# Recognition of the ClpS adaptor by a helical minibinder

The target is ClpS from Ancylomarina, an adaptor that delivers protein substrates to the ATP-dependent Clp protease. The site considered here combines a helical face, bearing aromatic, aliphatic and charged side chains, with neighboring strands and a loop near the C-terminus. A minibinder of 73 residues meets it mainly through its second and third helices.

Target sequence: MKDPEHVLCLHNDNIHSFDYVVETLMEVCGHTSDQAEQCAYLTHYKGKSEVKVGRLSDLSVLQKQLENRGLTISVETNKTAY

Starting binder sequence: MSKLVKRMQALLKKKTLSPADLEEMLEAIEEFNEYQFSGRYPKSDKEALSPEDVEMMNKLMDGAFKALRKIIQ

Here is the predicted structure of the unmutated complex.
Amino acid sequence: MKDPEHVLCLHNDNIHSFDYVVETLMEVCGHTSDQAEQCAYLTHYKGKSEVKVGRLSDLSVLQKQLENRGLTISVETNKTAY
Amino acid sequence: MSKLVKRMQALLKKKTLSPADLEEMLEAIEEFNEYQFSGRYPKSDKEALSPEDVEMMNKLMDGAFKALRKIIQ
């Protein structure tokens, strides 16, 4: 095992507009507008949403890019339910 | 048809959404999001969603976002 699967998470910060979050996710993560809206709504109402799964090395690049744009991001080990 | 899809369909058929209905809608969206991005099965289903159920949920999301957007405004 070399690179266990991780999840990039967006956290609500009450600083940025809904539209800014949507546009930033589309630009950095390559989401469609529908995917970005889904994540933005969950983040707003639930405080956190999972926005991408992948290798830690890949997600760390995206994390830095998103944080440079002002978003609050974590990268967490993907929890296997079963 | 999965329980997740049936739940969202039922919520979107309502003319008005109570606070409890809205919470149920958000729970369904969260379960679908986890399925799409984390690989965890929805709690409402014991197995992976069929491709047809995934496609249906994606279509239902447009209606769900319209309902949620009214609250943000």

All structures here are predicted, and every effect on binding is a computed judgment of the modeled interface, not a measurement. Each variant adds one substitution to the baseline, the best design up to that point, and is compared with it.

## The helical face and the adjoining strand

With tyrosine in place of the binder's Glu23, predicted binding is about the same. The glutamate, on helix 2, forms a salt bridge with target Lys46, whereas tyrosine only grazes that lysine. This ion pair appears dispensable, and the starting design remains the baseline.

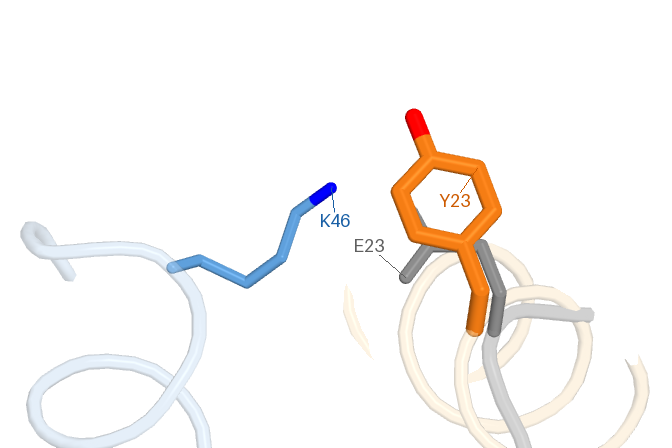
Tyrosine (orange) in place of binder Glu23 (gray), with target Lys46 in blue. Dashes in these pictures mark polar contacts in a single prediction; the text goes by what most predictions agree on, which may be fewer bonds.

Phenylalanine in place of Ile72, on binder helix 3, is neither favored nor disfavored by the calculation. Isoleucine rests against target Tyr41 and Tyr45, while the ring keeps only Tyr45. Several contacts lapse elsewhere, including the salt bridge from binder Glu30 to target Lys46, without evident cost. Ile72 stays.

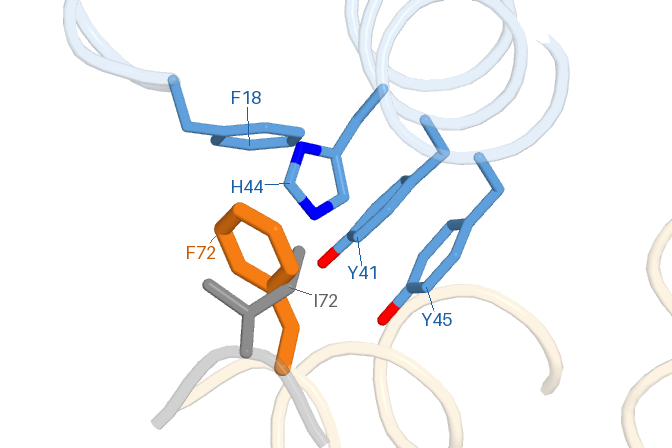
Phenylalanine in place of Ile72, with target Phe18, Tyr41, His44 and Tyr45.

Aspartate in place of Phe37, on binder helix 2, weakens predicted binding and is set aside. The phenyl ring lies against target His31, Cys39, Glu50 and Val51, where helix and strand meet. The variant cannot be placed reliably, but trading nonpolar surface for a negative charge near target Glu50 is a plausible cause.

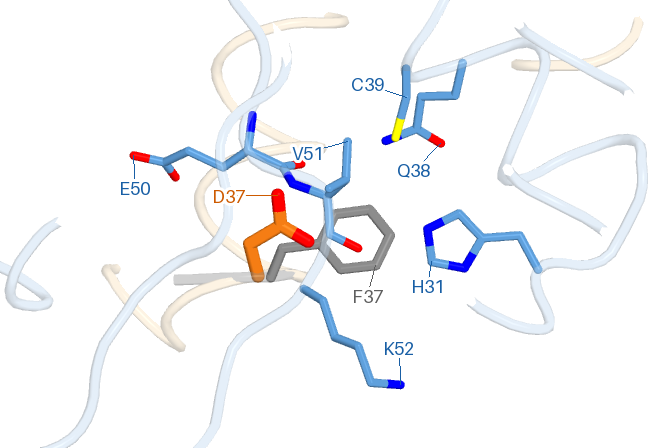
Aspartate in place of Phe37, laid onto the baseline's pose, with target His31, Cys39, Glu50 and Val51.

Leucine in place of binder Ile72 leaves predicted binding essentially unchanged and is not retained. It reaches target Phe18 and His44 as well as both tyrosines. However, hydrogen bonds from binder Asn33 to target Gln38 and from binder Arg69 to target Tyr41 disappear, perhaps offsetting the broader packing.

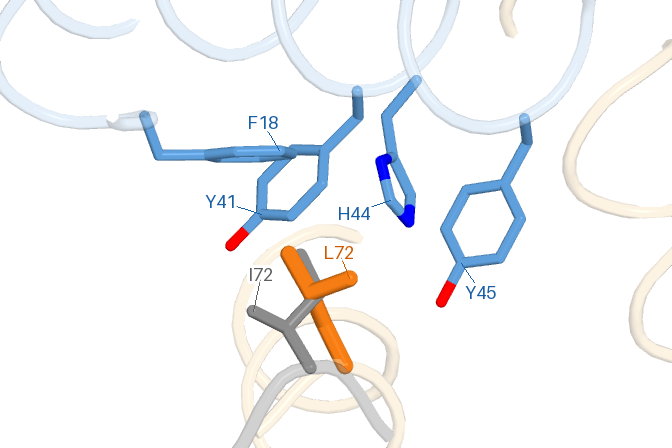
Leucine in place of Ile72, with target Phe18, Tyr41, His44 and Tyr45.

## The end of helix 2 and its loop

The calculation disfavors glutamate in place of Arg40, in the binder loop after helix 2. Arginine forms a salt bridge with target Glu50, so reversing its charge would be expected to turn attraction into repulsion, although the variant yields no dependable pose to confirm this. Arg40 is kept.

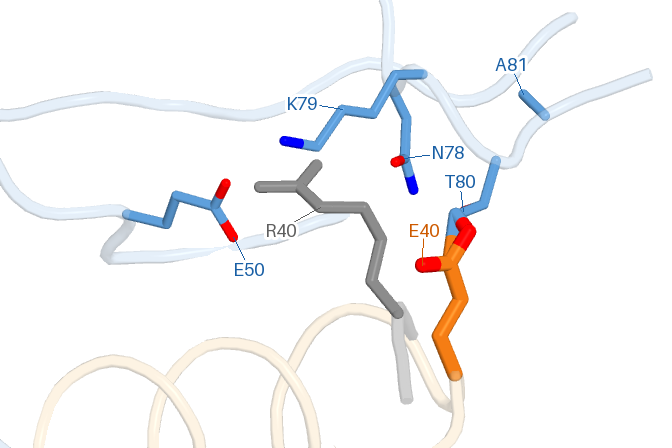
Glutamate in place of Arg40, with target Glu50, Asn78, Lys79 and Thr80.

With asparagine in place of binder Gln36, predicted binding is weaker. The glutamine extends from helix 2 to hydrogen-bond with target Gln38. Asparagine carries the same amide on a chain one methylene shorter and may fail to span the gap, though its placement is uncertain. The baseline is unchanged.

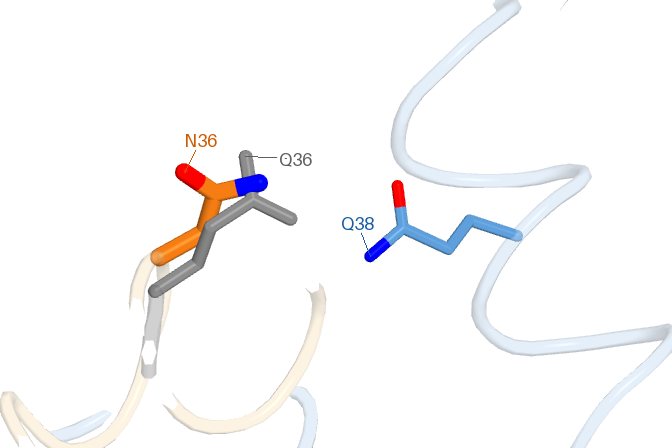
Asparagine in place of Gln36, with target Gln38.

Valine in place of binder Phe37 strengthens predicted binding, and this variant becomes the baseline. The smaller side chain gives up target His31 and Cys39, keeps Glu50 and Val51, and adds Lys52. Taken with the aspartate result, this suggests that a compact nonpolar group suits the target strand better than a bulky or charged one.

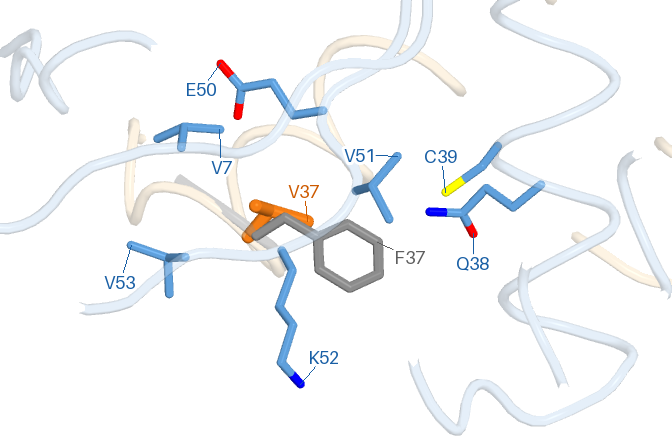
Valine in place of Phe37, with target Cys39, Glu50, Val51 and Lys52.

Threonine in place of the binder's own Tyr41 makes no appreciable difference to predicted binding. Neither side chain at this loop position maintains contact with the target, which probably explains the indifference. The tyrosine remains.

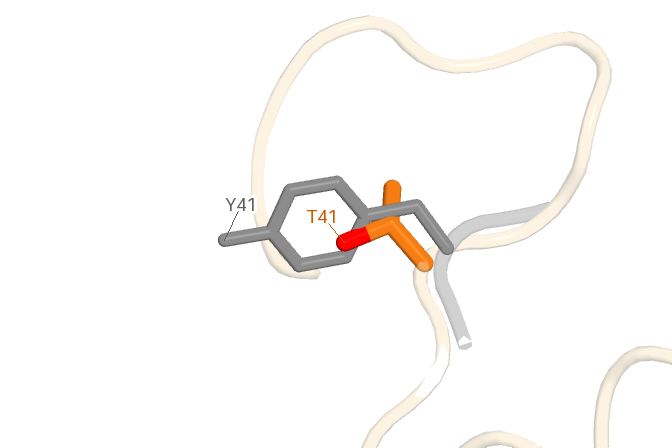
Threonine in place of binder Tyr41, with no target residue near enough to be drawn.

## Packing along helices 2 and 3

Predicted binding holds level with valine in place of binder Ile72. The shorter side chain still meets target Tyr45 but no longer reaches target Tyr41. As with phenylalanine, that loss seems tolerable, and the baseline stands.

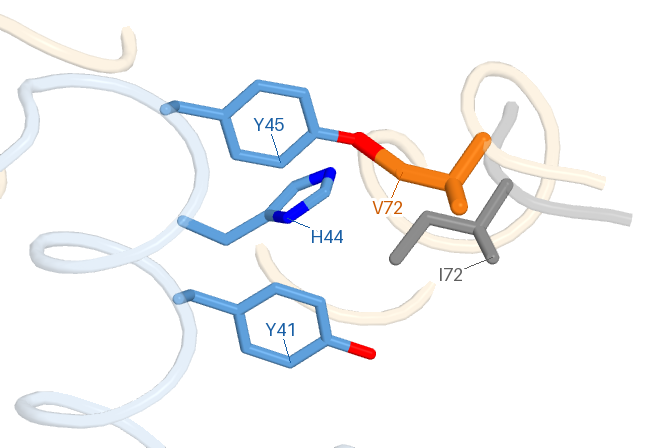
Valine in place of Ile72, with target Tyr41, His44 and Tyr45.

Tyrosine in place of Glu30, on binder helix 2, is strongly disfavored by the calculation and is dropped. A salt bridge with target Lys46 gives way to packing against target Leu42, and binder Leu68 and Ile72 both lose touch with target Tyr41. The penalty could reflect the missing ion pair or a rigid ring that disturbs the seating of helix 3.

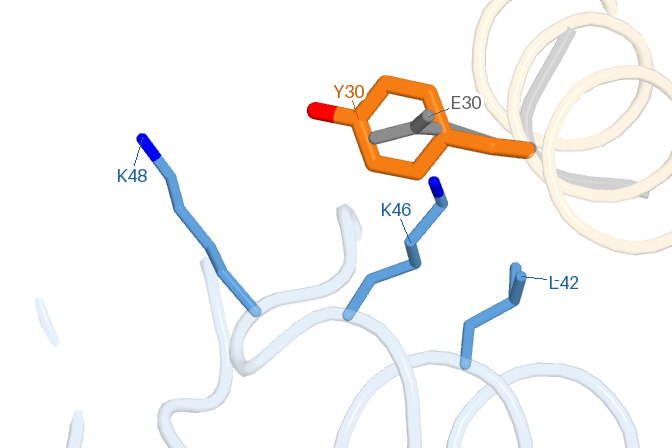
Tyrosine in place of Glu30, with target Leu42, Lys46 and Lys48.

With arginine in place of binder Val37, predicted binding is much weaker. Valine fits against target Glu50, Val51 and Lys52, whereas the variant has no trustworthy docked arrangement. Charges of both signs have now fared poorly here, which points to a preference for nonpolar contact. Val37 stays.

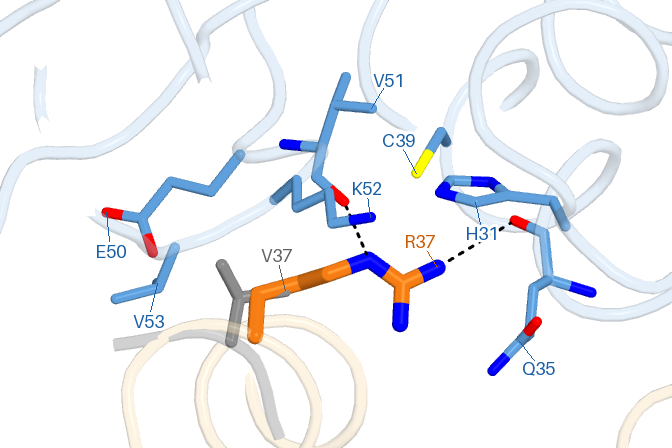
Arginine in place of Val37, with target His31, Cys39, Glu50, Val51 and Lys52.

The calculation favors methionine in place of binder Ile72, and it joins Val37 in the baseline. Its flexible chain retains target Tyr41 and Tyr45 and extends to Phe18 and His44, an aromatic setting that generally suits a thioether. Leucine reaches the same residues without benefit, so coverage alone is not the explanation. Methionine may succeed because it fits without sacrificing hydrogen bonds elsewhere, though the two are tested on different baselines.

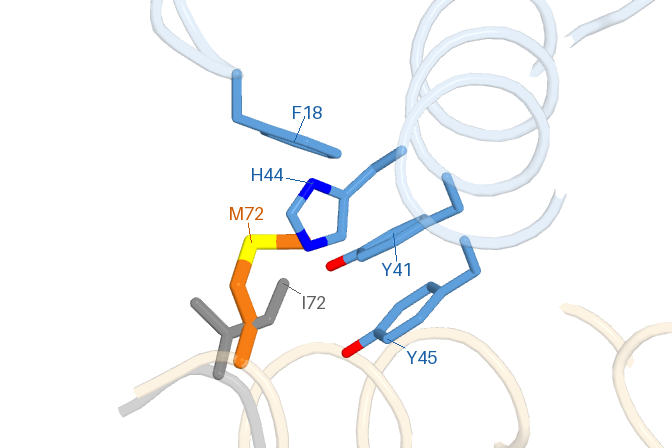
Methionine in place of Ile72, with target Phe18, Tyr41, His44 and Tyr45.

## The target's strands and C-terminal loop

Tyrosine in place of Ser38, at the end of binder helix 2, gives weaker predicted binding and is not adopted. Serine hydrogen-bonds to target Glu50 and has a backbone hydrogen bond with target Asn78. Tyrosine still bonds to Glu50 and spreads over target Val7, Val53 and Asn78, but the backbone bond is gone and binder Val37 parts from target Glu50 and Val51. The ring seems to gain its contacts at its neighbor's expense.

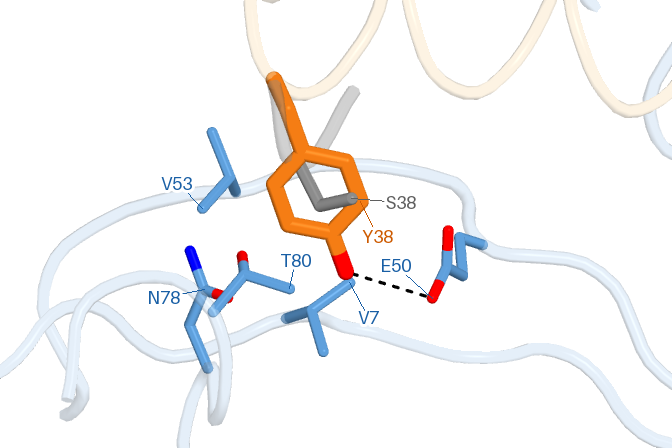
Tyrosine in place of Ser38, with target Val7, Glu50, Val53 and Asn78.

Glutamate in place of binder Arg40, tried again on the present baseline, makes predicted binding far weaker. Here arginine hydrogen-bonds to the backbone of target Lys79. Glutamate, whose carboxylate cannot donate such a bond, scarcely reaches that residue, and the backbone bond between binder Ser38 and target Asn78 also goes. Arg40 is retained, apparently as an anchor to the target loop.

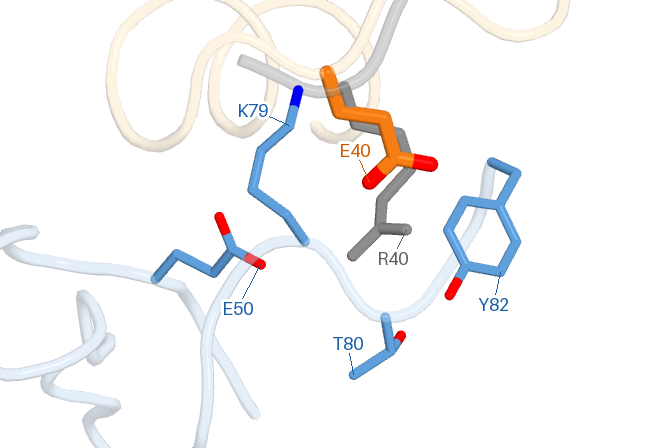
Glutamate in place of Arg40, with target Glu50, Lys79, Thr80 and Tyr82.

Aspartate in place of binder Ser38 is heavily disfavored by the calculation. Serine's hydrogen bonds vanish, leaving only glancing contact with target Val53 and Asn78. A carboxylate is probably repelled by target Glu50 where a small hydroxyl can pair with it, and serine stays.

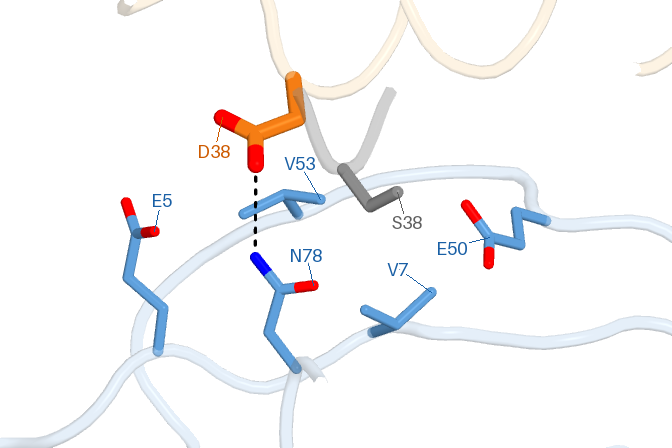
Aspartate in place of Ser38, with target Glu50, Val53 and Asn78.

## Around target Tyr45 and Lys46

With lysine in place of Ile71, on binder helix 3, predicted binding is stronger, and the substitution enters the baseline. Both side chains merely brush target Tyr45, so the contacts do not explain the gain.

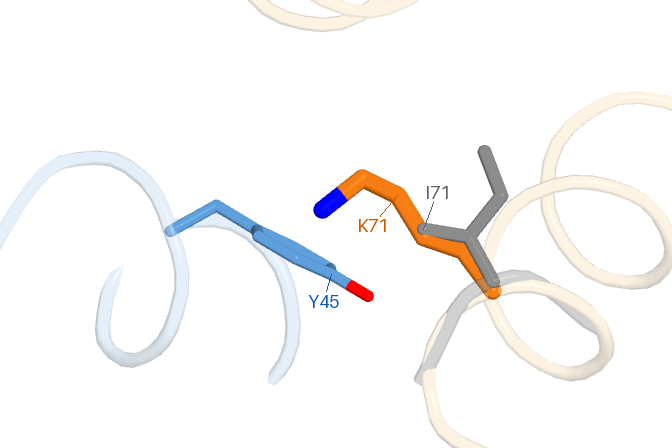
Lysine in place of Ile71, with target Tyr45.

Arginine in place of binder Glu30 leaves predicted binding much as it is, and glutamate is kept. The salt bridge with target Lys46 becomes a close approach of like charges, yet no clear penalty follows. The earlier tyrosine result therefore more likely reflects the ring's shape than the lost ion pair.

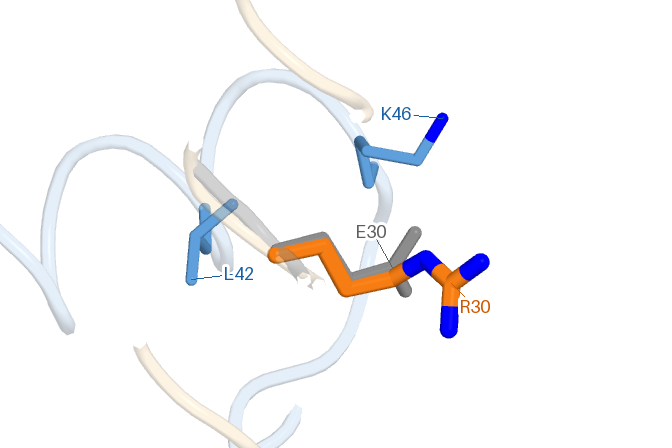
Arginine in place of Glu30, with target Leu42 and Lys46.

Predicted binding weakens sharply with arginine in place of Leu26, on binder helix 2. Leucine lies against target Tyr45 and Lys46, while arginine shifts to target Tyr41 and Tyr45. Binder Ile29 gains contact with target Tyr41, but binder Leu68 loses its packing and backbone hydrogen bond with target Tyr45, and binder Met72 loses target His44. The long, charged chain appears to unsettle the nonpolar cluster, and Leu26 remains.

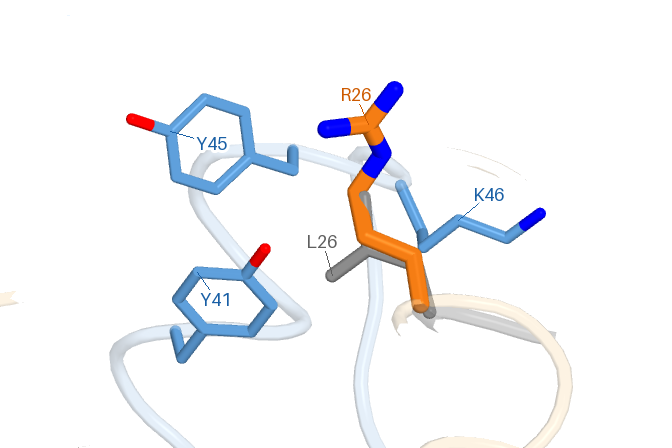
Arginine in place of Leu26, with target Tyr41, Tyr45 and Lys46.

Tryptophan in place of Leu68, on binder helix 3, is strongly disfavored by the calculation and is not carried forward. The indole still touches target Tyr41 and Tyr45, but the backbone hydrogen bond to Tyr45 is lost, and binder Met72 separates from target His44 and Tyr45. The larger ring probably crowds the methionine one helical turn away.

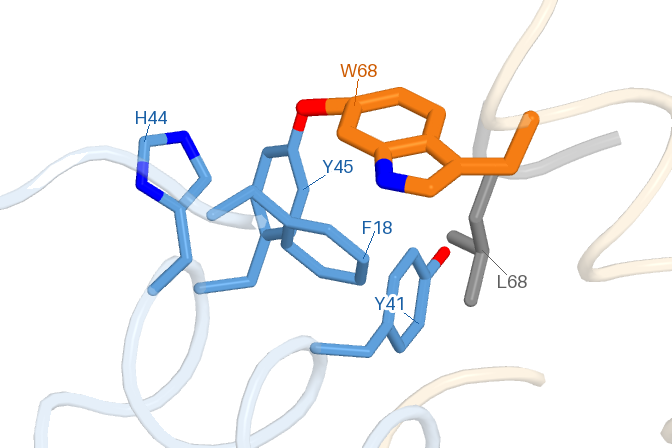
Tryptophan in place of Leu68, with target Phe18, Tyr41, His44 and Tyr45.

## The interface as a whole

The best design combines valine in place of Phe37, lysine in place of Ile71 and methionine in place of Ile72. Its predicted binding is far stronger than that of the starting design, and its interface is modeled with confidence.

Final binder sequence: MSKLVKRMQALLKKKTLSPADLEEMLEAIEEFNEYQVSGRYPKSDKEALSPEDVEMMNKLMDGAFKALRKKMQ

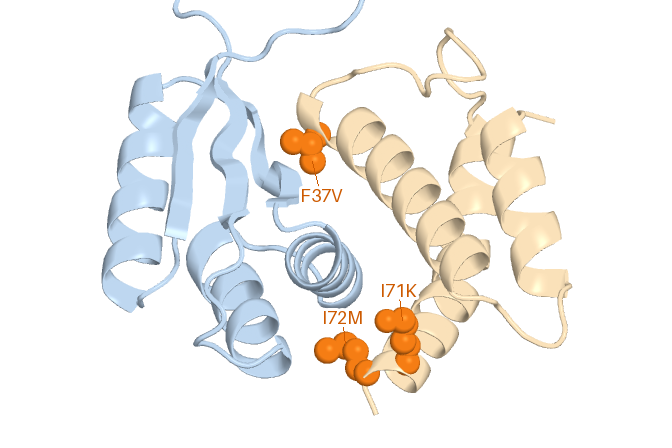
The final complex, with the target in pale blue, the binder in pale orange and the substituted Val37, Lys71 and Met72 as orange spheres.

Against the target's aromatic patch of Phe18, Tyr41, His44 and Tyr45, the predictions favor closely fitted nonpolar side chains: leucine at binder positions 26 and 68 and methionine at 72. Binder Ile29 and Phe65 add packing nearby, although no variant tests them. At the margin, lysine is preferred to isoleucine at 71, for reasons the contacts leave open.

Toward the target's strands and loop, the calculation favors glutamine at binder position 36 to reach target Gln38, a compact nonpolar residue at 37, a small hydroxyl at 38, and arginine at 40 to engage target Glu50 and the Lys79 backbone. The salt bridges from binder positions 23 and 30 to target Lys46 each appear expendable. The predictions advise against acidic residues at binder positions 37, 38 and 40, arginine at 26 or 37, a shortened amide at 36, and large aromatic rings at 30, 38 or 68, where added bulk seems to displace neighboring contacts.